# Tuning a minibinder against bacteriophage lambda head decoration protein D

The surface this binder covered was mostly loop: a hydrophobic patch of valine, proline and methionine, with an exposed strand edge on one side and a rim of histidine, lysine and tyrosine on another. The target was bacteriophage lambda head decoration protein D from Burkholderiaceae, possibly just one domain of it. All structures and shifts in binding were computed predictions, and none was checked by measurement.

Target sequence: MAFQTTVRADMAFGVPGELFTDGPVRAAPWTLVSSKPNVIGHAYTLAGDGVAQVGGTGQFVGILVHPKHYASYGAAAGTLTPTMELPNQSIGELLTMGEIVVSLPAATDVGYAVIYDTSTGALSTIEEDSEVPSGSVEVPNALVSRYLSTGAGLAVITLTN

Starting binder, 78 residues: SDYNYYNYLRYLLYYLEYFYELNPNKEEIKVTKTKDEVTFEGKNAKLTMTREQLRMLLDFDGAPEYMKEIIREALKDQ

Computed backbone of the complex, before any changes:
Amino acid sequence: MAFQTTVRADMAFGVPGELFTDGPVRAAPWTLVSSKPNVIGHAYTLAGDGVAQVGGTGQFVGILVHPKHYASYGAAAGTLTPTMELPNQSIGELLTMGEIVVSLPAATDVGYAVIYDTSTGALSTIEEDSEVPSGSVEVPNALVSRYLSTGAGLAVITLTN
Amino acid sequence: SDYNYYNYLRYLLYYLEYFYELNPNKEEIKVTKTKDEVTFEGKNAKLTMTREQLRMLLDFDGAPEYMKEIIREALKDQ
């Protein structure tokens, strides 16, 4: 029997901030200190020695990983998901290499570039070669790698930092 | 379909159960509400869910009764 090679529309990706694959990943622990909520699945930048803040314009240090794997197929793409935040002074795992489930605010497609809001770290996407909107910064070496919806919802991004 | 909906309810429940694992002292949890959302805030995490998501969990046979009691209290409009 051949391996399953088709993506089914009802196949769930997981929860925002969940690692999508069991393959190699690079994530490091950081102390989270932000003036905005430390939302799981958002982007973080360097704020000090071993300290990261949500959003910002400094050096990208990763996307905040959900601390617990969901063992089932999870929610289908396009389904609204709960939002979870960690308090300041928490230790968060920030992903720089690997595949991660994220919540996106609008339609996207495989191969789109990933950007983040400098105030909140919230992720969105733009077509490759498009101008980054004011108030956003590109996530380095990141692209949408899986997307099954036609609008806002879950996608998988791949980071290769 | 029904399998995907069932799994969605289970993962919603998982979020709420995980929040209470992180914040086991129920008396230190603050619940705040807007028109469409409920926020559970404890020492170790803050969780925001829609009122619709919480109502779906009340109808979910897989949700334990103690969790349904928590949800009913959170959805009270007082």

Binder helix 1 lay across the target's loops, with its Y15 on the hydrophobic patch (target V15, P82 and M84) and its Y14, Y18 and E21 along the rim. Binder strand 3 paired with the target's strand edge at T83 and E85, while Q53, in binder helix 2, hydrogen bonded to the backbone of target L80.

Each round mutated the parent sequence, meaning the best binder so far, and was compared with it.

## Helix 1 aromatics and the binder's loops

Round 1 changed Y to T at position 15 in helix 1 and I to V at position 29 in a loop. It ranked about level with the parent sequence, which was retained. The tyrosine had spanned target V15, P82 and M84, whereas threonine reached only P82. Neither residue at 29 had a steady contact. The contacts did not explain why the lost packing cost so little.

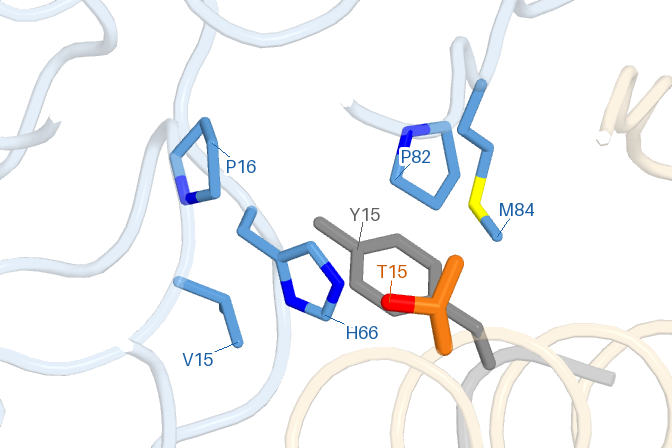
Y to T at binder position 15, with the old side chain gray, the new one orange, and target V15, P16, H66, P82 and M84 blue. Dashes in these pictures mark polar contacts in a single prediction; the text goes by what most predictions agree on, which may be fewer bonds.

Round 2 combined Y to K at position 14 with N to W at position 44, and predicted affinity fell. Binder Y14 had rested against target Y70, while loop residue N44 had only grazed target L86 and P87. The variant could not be placed reliably. Losing an aromatic pairing was a plausible cause, but so was adding a bulky tryptophan.

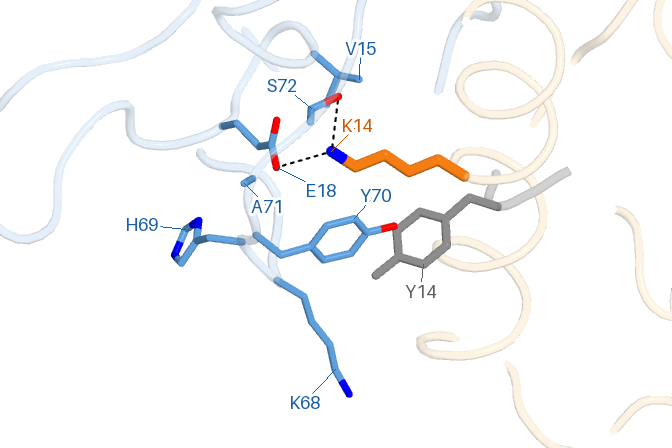
Y to K at binder position 14, near target K68, H69 and Y70.

With Y to A at position 18 and F to V at position 19, round 3 came out roughly tied by the score and was not kept. Binder Y18 had covered target H66, P67, K68 and M84, and F19 had brushed that same methionine. The variant's binding geometry was uncertain, so the tie was weak evidence that these rings were dispensable.

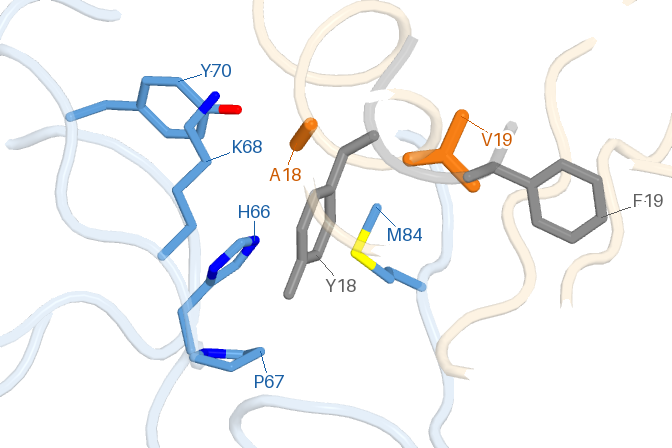
Y to A at binder position 18 and F to V at 19, with target H66, P67, K68 and M84.

## The strand pairing and the flanking helices

Round 4 made two mutations, L to W at position 47 and Q to L at position 53, and ranked lower. Binder L47, in strand 3, had sat on target M84, and Q53 had bonded to the backbone of target L80. No dependable arrangement emerged. Tryptophan may have been too large, and a leucine side chain cannot hydrogen bond, but the two effects were inseparable.

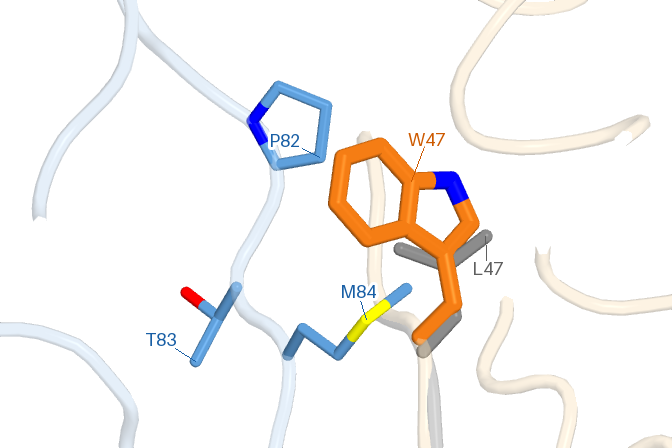
L to W at binder position 47, overlaid on the parent's pose beside target P82, T83 and M84.

Round 5, R to L at position 10 alone, was inferior by the score. This helix 1 arginine had no persistent target contact, and the variant's placement was doubtful, so the contacts offered no explanation.

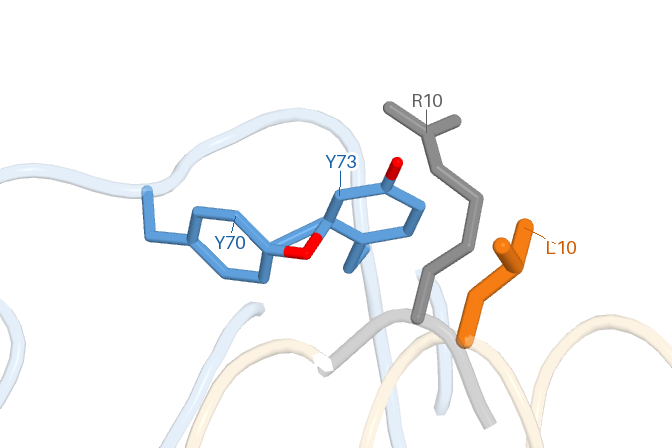
R to L at binder position 10, with target Y70 and Y73.

In round 6 the mutation was K to I at position 46. Predicted affinity rose, and the variant became the parent sequence. Both residues lay against target E85 and shared a backbone hydrogen bond with it. Lysine might look the natural partner for glutamate, but it had formed no salt bridge. Beta-branched isoleucine favors strand conformations, so it may have steadied strand 3 for pairing.

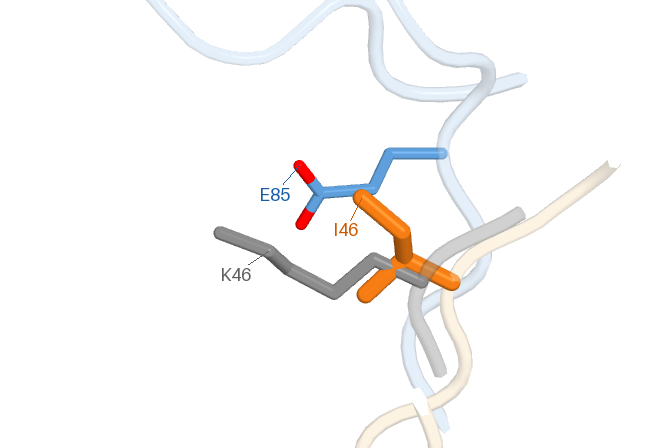
K to I at binder position 46, next to target E85.

Round 7 changed E to L at position 21 and K to A at position 43, and ranked far lower. Binder E21 had formed a salt bridge with target K68, whereas loop residue K43 had only skimmed target P87. Leucine cannot pair with a charge, which made the bridge the likelier loss, though neither mutation was tested alone and the modelled complex was unreliable.

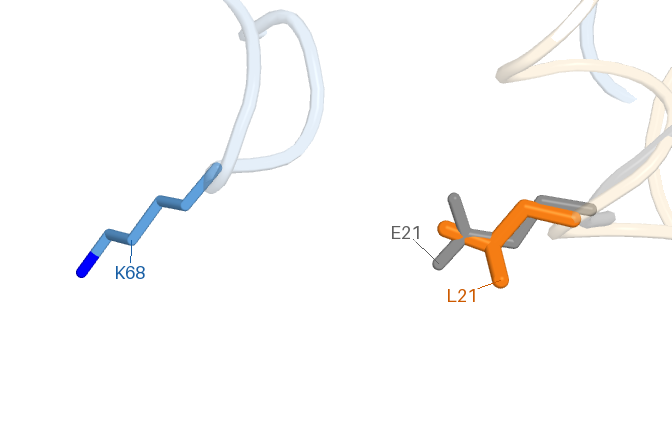
E to L at binder position 21, with target K68.

After L to M at position 47, the only mutation in round 8, predicted affinity fell sharply. Leucine had nestled against target M84, and the methionine variant had no trustworthy placement. Both are hydrophobic and similar in size, so the site probably depended on leucine's branched, less flexible shape.

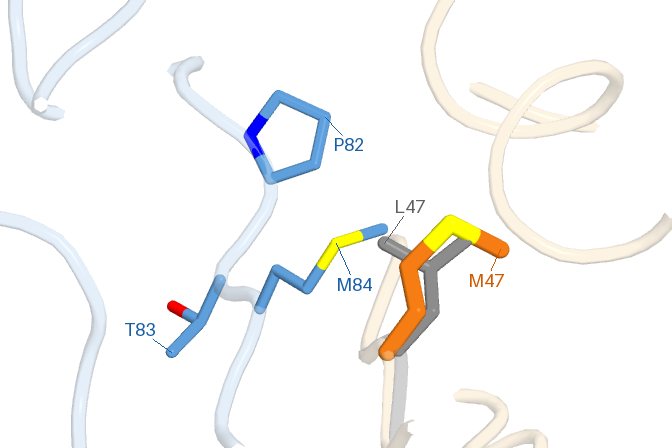
L to M at binder position 47, superimposed on the parent's pose with target P82, T83 and M84.

Round 9 paired M to H at position 49 with Q to R at position 53 and proved inferior by the score. Binder M49 had covered target P82, close to the bond from binder Q53 to target L80. Where the new side chains sat was unclear. A polar ring and a long charged side chain could each have suited this nonpolar stretch poorly.

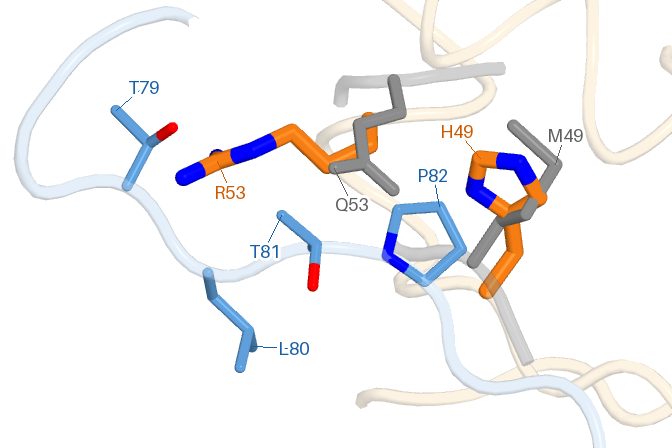
M to H at binder position 49 and Q to R at 53, along target T79, L80, T81 and P82.

Round 10 introduced R to G at position 10 and L to V at position 47, and ranked lower. In the current parent sequence, R10 leaned on target Y73, while glycine only grazed target Y70. Valine preserved the contact with target M84. Glycine may have loosened helix 1, or the shorter valine may have fitted less snugly.

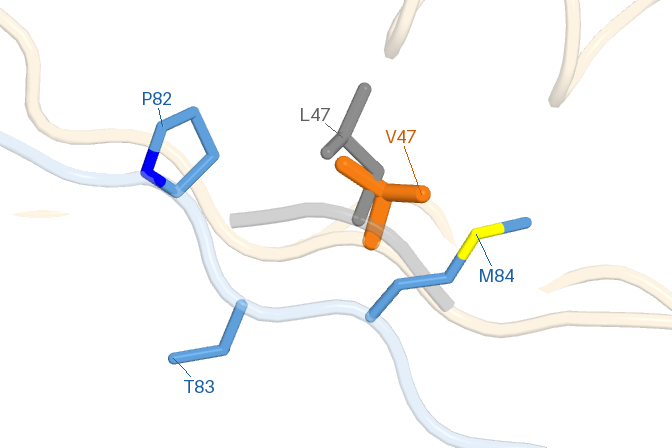
L to V at binder position 47, facing target P82, T83 and M84.

## The start of helix 1 and the loop before strand 3

Round 11 brought N to A at position 4 and Y to I at position 11. The pair was superior by the score and was carried forward. Position 4 had no steady contact in either the parent or the variant. Binder Y11 had touched target V15, Y73, G74, A75 and T81, hydrogen bonding to the last, while isoleucine settled against target Y70 and Y73. The smaller side chain may have let the helix seat differently, or alanine may have stabilized the helix. Either way, a broad footprint had not made Y11 indispensable.

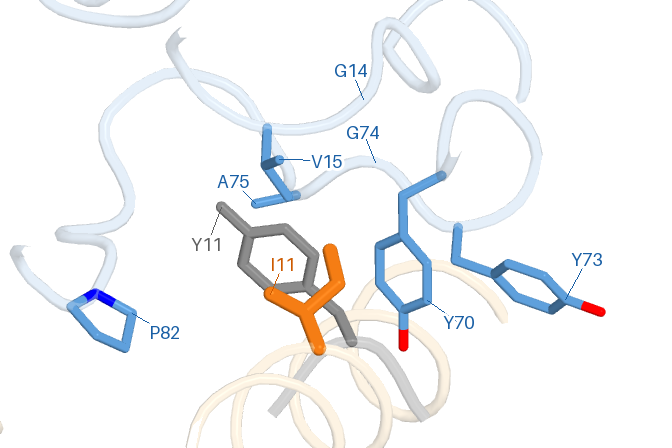
Y to I at binder position 11, among target V15, Y70, Y73, G74 and A75.

Round 12 changed Y to E at position 5 and N to R at position 44. It ranked higher and became the new parent sequence. Binder E5 lightly touched target A77, where tyrosine had made no lasting contact, and R44 brushed target L86 and P87 just as asparagine had. Binder A45 also gained packing against target M84. The benefit may have been indirect, through that packing or through glutamate suiting the amino end of a helix, and neither mutation could be credited alone.

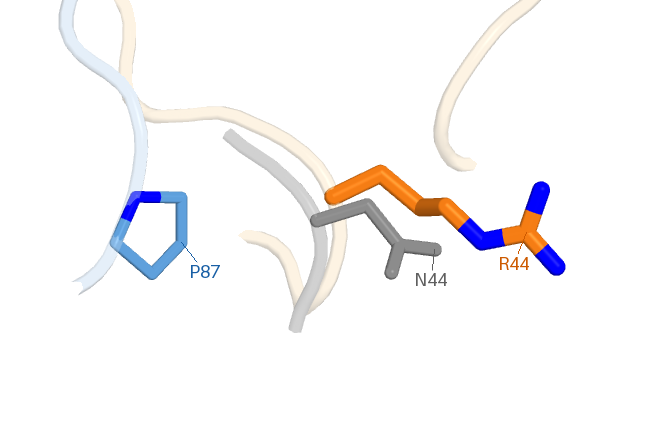
N to R at binder position 44, near target P87.

## Helix 1 over the hydrophobic patch and rim

Round 13 tested F to M at position 19, and predicted affinity dropped. The phenylalanine's faint contact with target M84 disappeared, although binder I11 picked up target G74. The ring might have supported neighboring side chains, but its replacement had been tolerated in round 3, so any such role apparently depended on context.

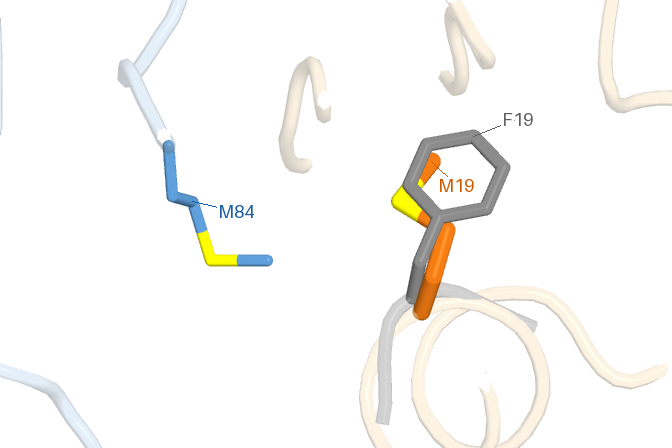
F to M at binder position 19, with target M84.

R to Q at position 10 and L to E at position 12 made up round 14, which was inferior by the score. Position 10 stayed in marginal contact with target Y70. Binder L12 had rested on target P82, but glutamate only skimmed L80 and P82. Binder Y8 switched its hydrogen bond from the backbone of target L80 to that of A77, and binder Y15 gained target T81. A charge beside the proline probably disturbed the fit, though losing R10 had itself been costly in round 5.

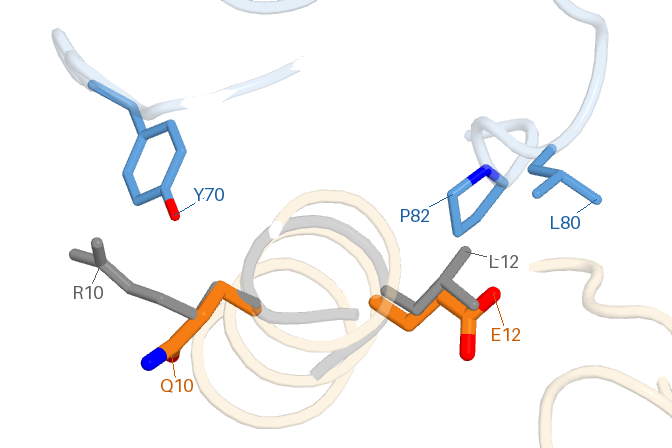
L to E at binder position 12 and R to Q at 10, with target Y70, L80 and P82.

Round 15 combined I to Y at position 11 with Y to P at position 15, and ranked much lower. Binder I11 had by now only grazed target G14, V15 and Y70. Tyrosine packed against the first two, and binder A4 gained target A76. Proline kept target V15 and P82 but lost M84, and binder Y14 lost both its packing and its hydrogen bond with target H66. Proline, lacking a backbone amide hydrogen, may also have distorted the helix.

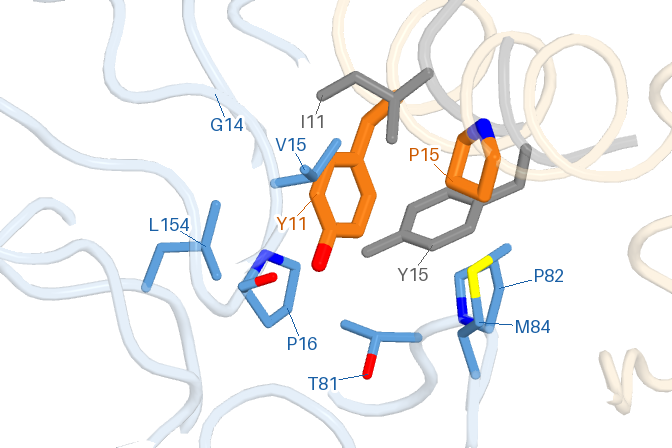
I to Y at binder position 11 and Y to P at 15, around target G14, V15, P82 and M84.

Round 16 tried Y to T at position 15 by itself. Predicted affinity fell steeply. Threonine held on to target P82 but gave up V15 and M84, and binder Y14 again came away from target H66. The same mutation had been tolerated in round 1, with another parent sequence and a companion mutation. One reading was that Y15 had come to support the contact between Y14 and the rim histidine, which the starting design lacked.

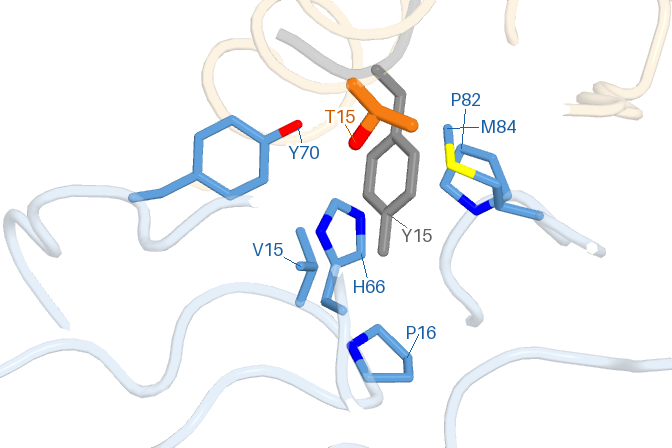
Y to T at binder position 15, with target V15, H66, Y70, P82 and M84.

## Helix 1 and strand 3

Round 17 restored two starting residues, with I to Y at position 11 and I to K at position 46, and was far inferior by the score. Tyrosine packed against target V15, Y70 and T81, replacing isoleucine's light touches, and lysine kept the same contacts with target E85. The contacts did not account for the drop, but it agreed with rounds 6 and 11.

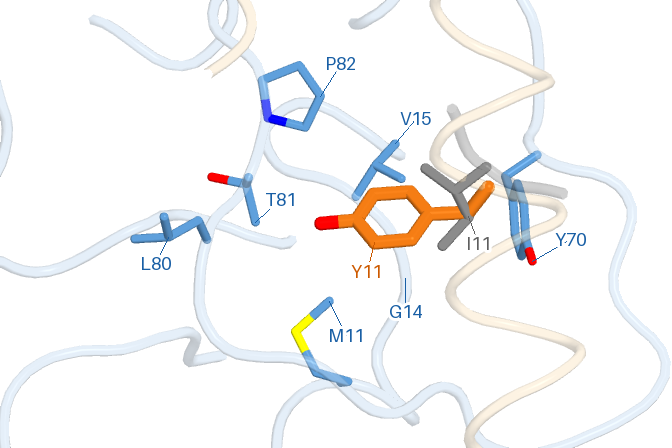
I to Y at binder position 11, near target V15, Y70 and T81.

Round 18 changed R to S at position 10 and Y to I at position 18, and ranked lower. Serine lost arginine's slight contact with target Y70. Isoleucine kept target K68 but no longer reached H66, P67 or M84. Binder E21 gained packing on target K68, while binder Y14 lost its hydrogen bond to target H66. Thinner coverage of the rim may have mattered, but alanine at 18 had been tolerated in round 3, so the loss of R10 remained a candidate.

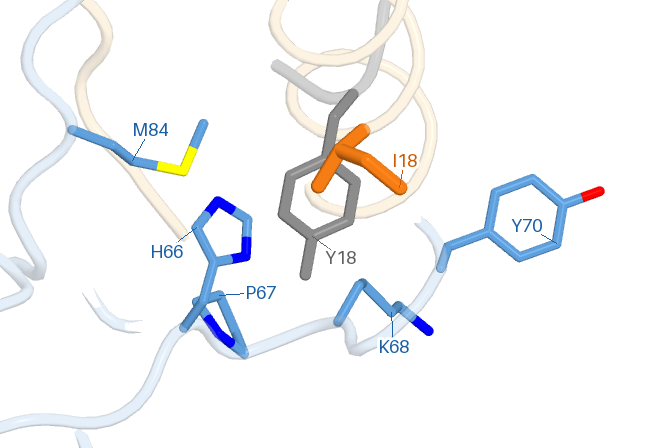
Y to I at binder position 18, beside target H66, P67, K68 and M84.

## The whole interface

The best design came from round 12. It ranked far higher than the start, and its interface was predicted with confidence. It carried N to A at position 4, Y to E at 5, Y to I at 11, N to R at 44 and K to I at 46.

Final binder: SDYAEYNYLRILLYYLEYFYELNPNKEEIKVTKTKDEVTFEGKRAILTMTREQLRMLLDFDGAPEYMKEIIREALKDQ

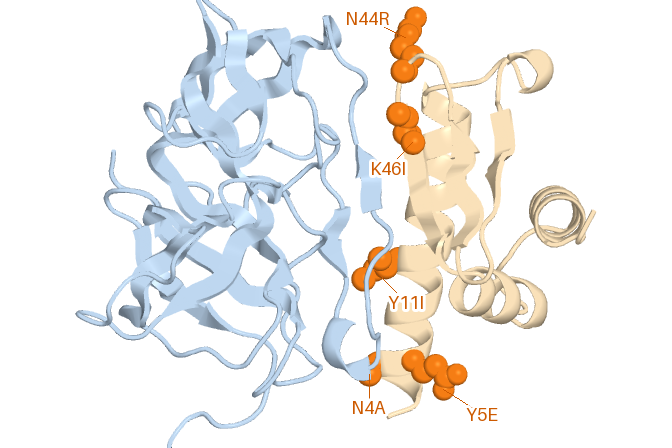
The final complex, with the target pale blue, the binder pale orange and the side chains that differ from the start as orange spheres.

The predictions favored a binder helix with tyrosines at 14, 15 and 18. In the final model, Y14 packed on target V15, H66 and Y70 and hydrogen bonded to H66 and the K68 backbone. Binder Y15 spanned the hydrophobic patch, and Y18 linked the rim to target M84. Nonpolar L12 and M49 covered target P82, acidic E21 paired with target K68, and the hydrogen bond donors Y8 and Q53 held the backbone of target L80.

Along the strand edge, the predictions favored backbone pairing through binder positions 46 and 48, with isoleucine over lysine at 46 and leucine at 47 against target M84. Designs with isoleucine at 11 also outranked those with tyrosine, always alongside another mutation.

Every variant that replaced binder R10, L47 or Q53 ranked lower, though Q53 was never changed alone. The predictions also argued against threonine at 15 and methionine at 19 in the final design and, from paired mutations only, against proline at 15, charges at 12 or 14, histidine at 49 and losing the acid at 21.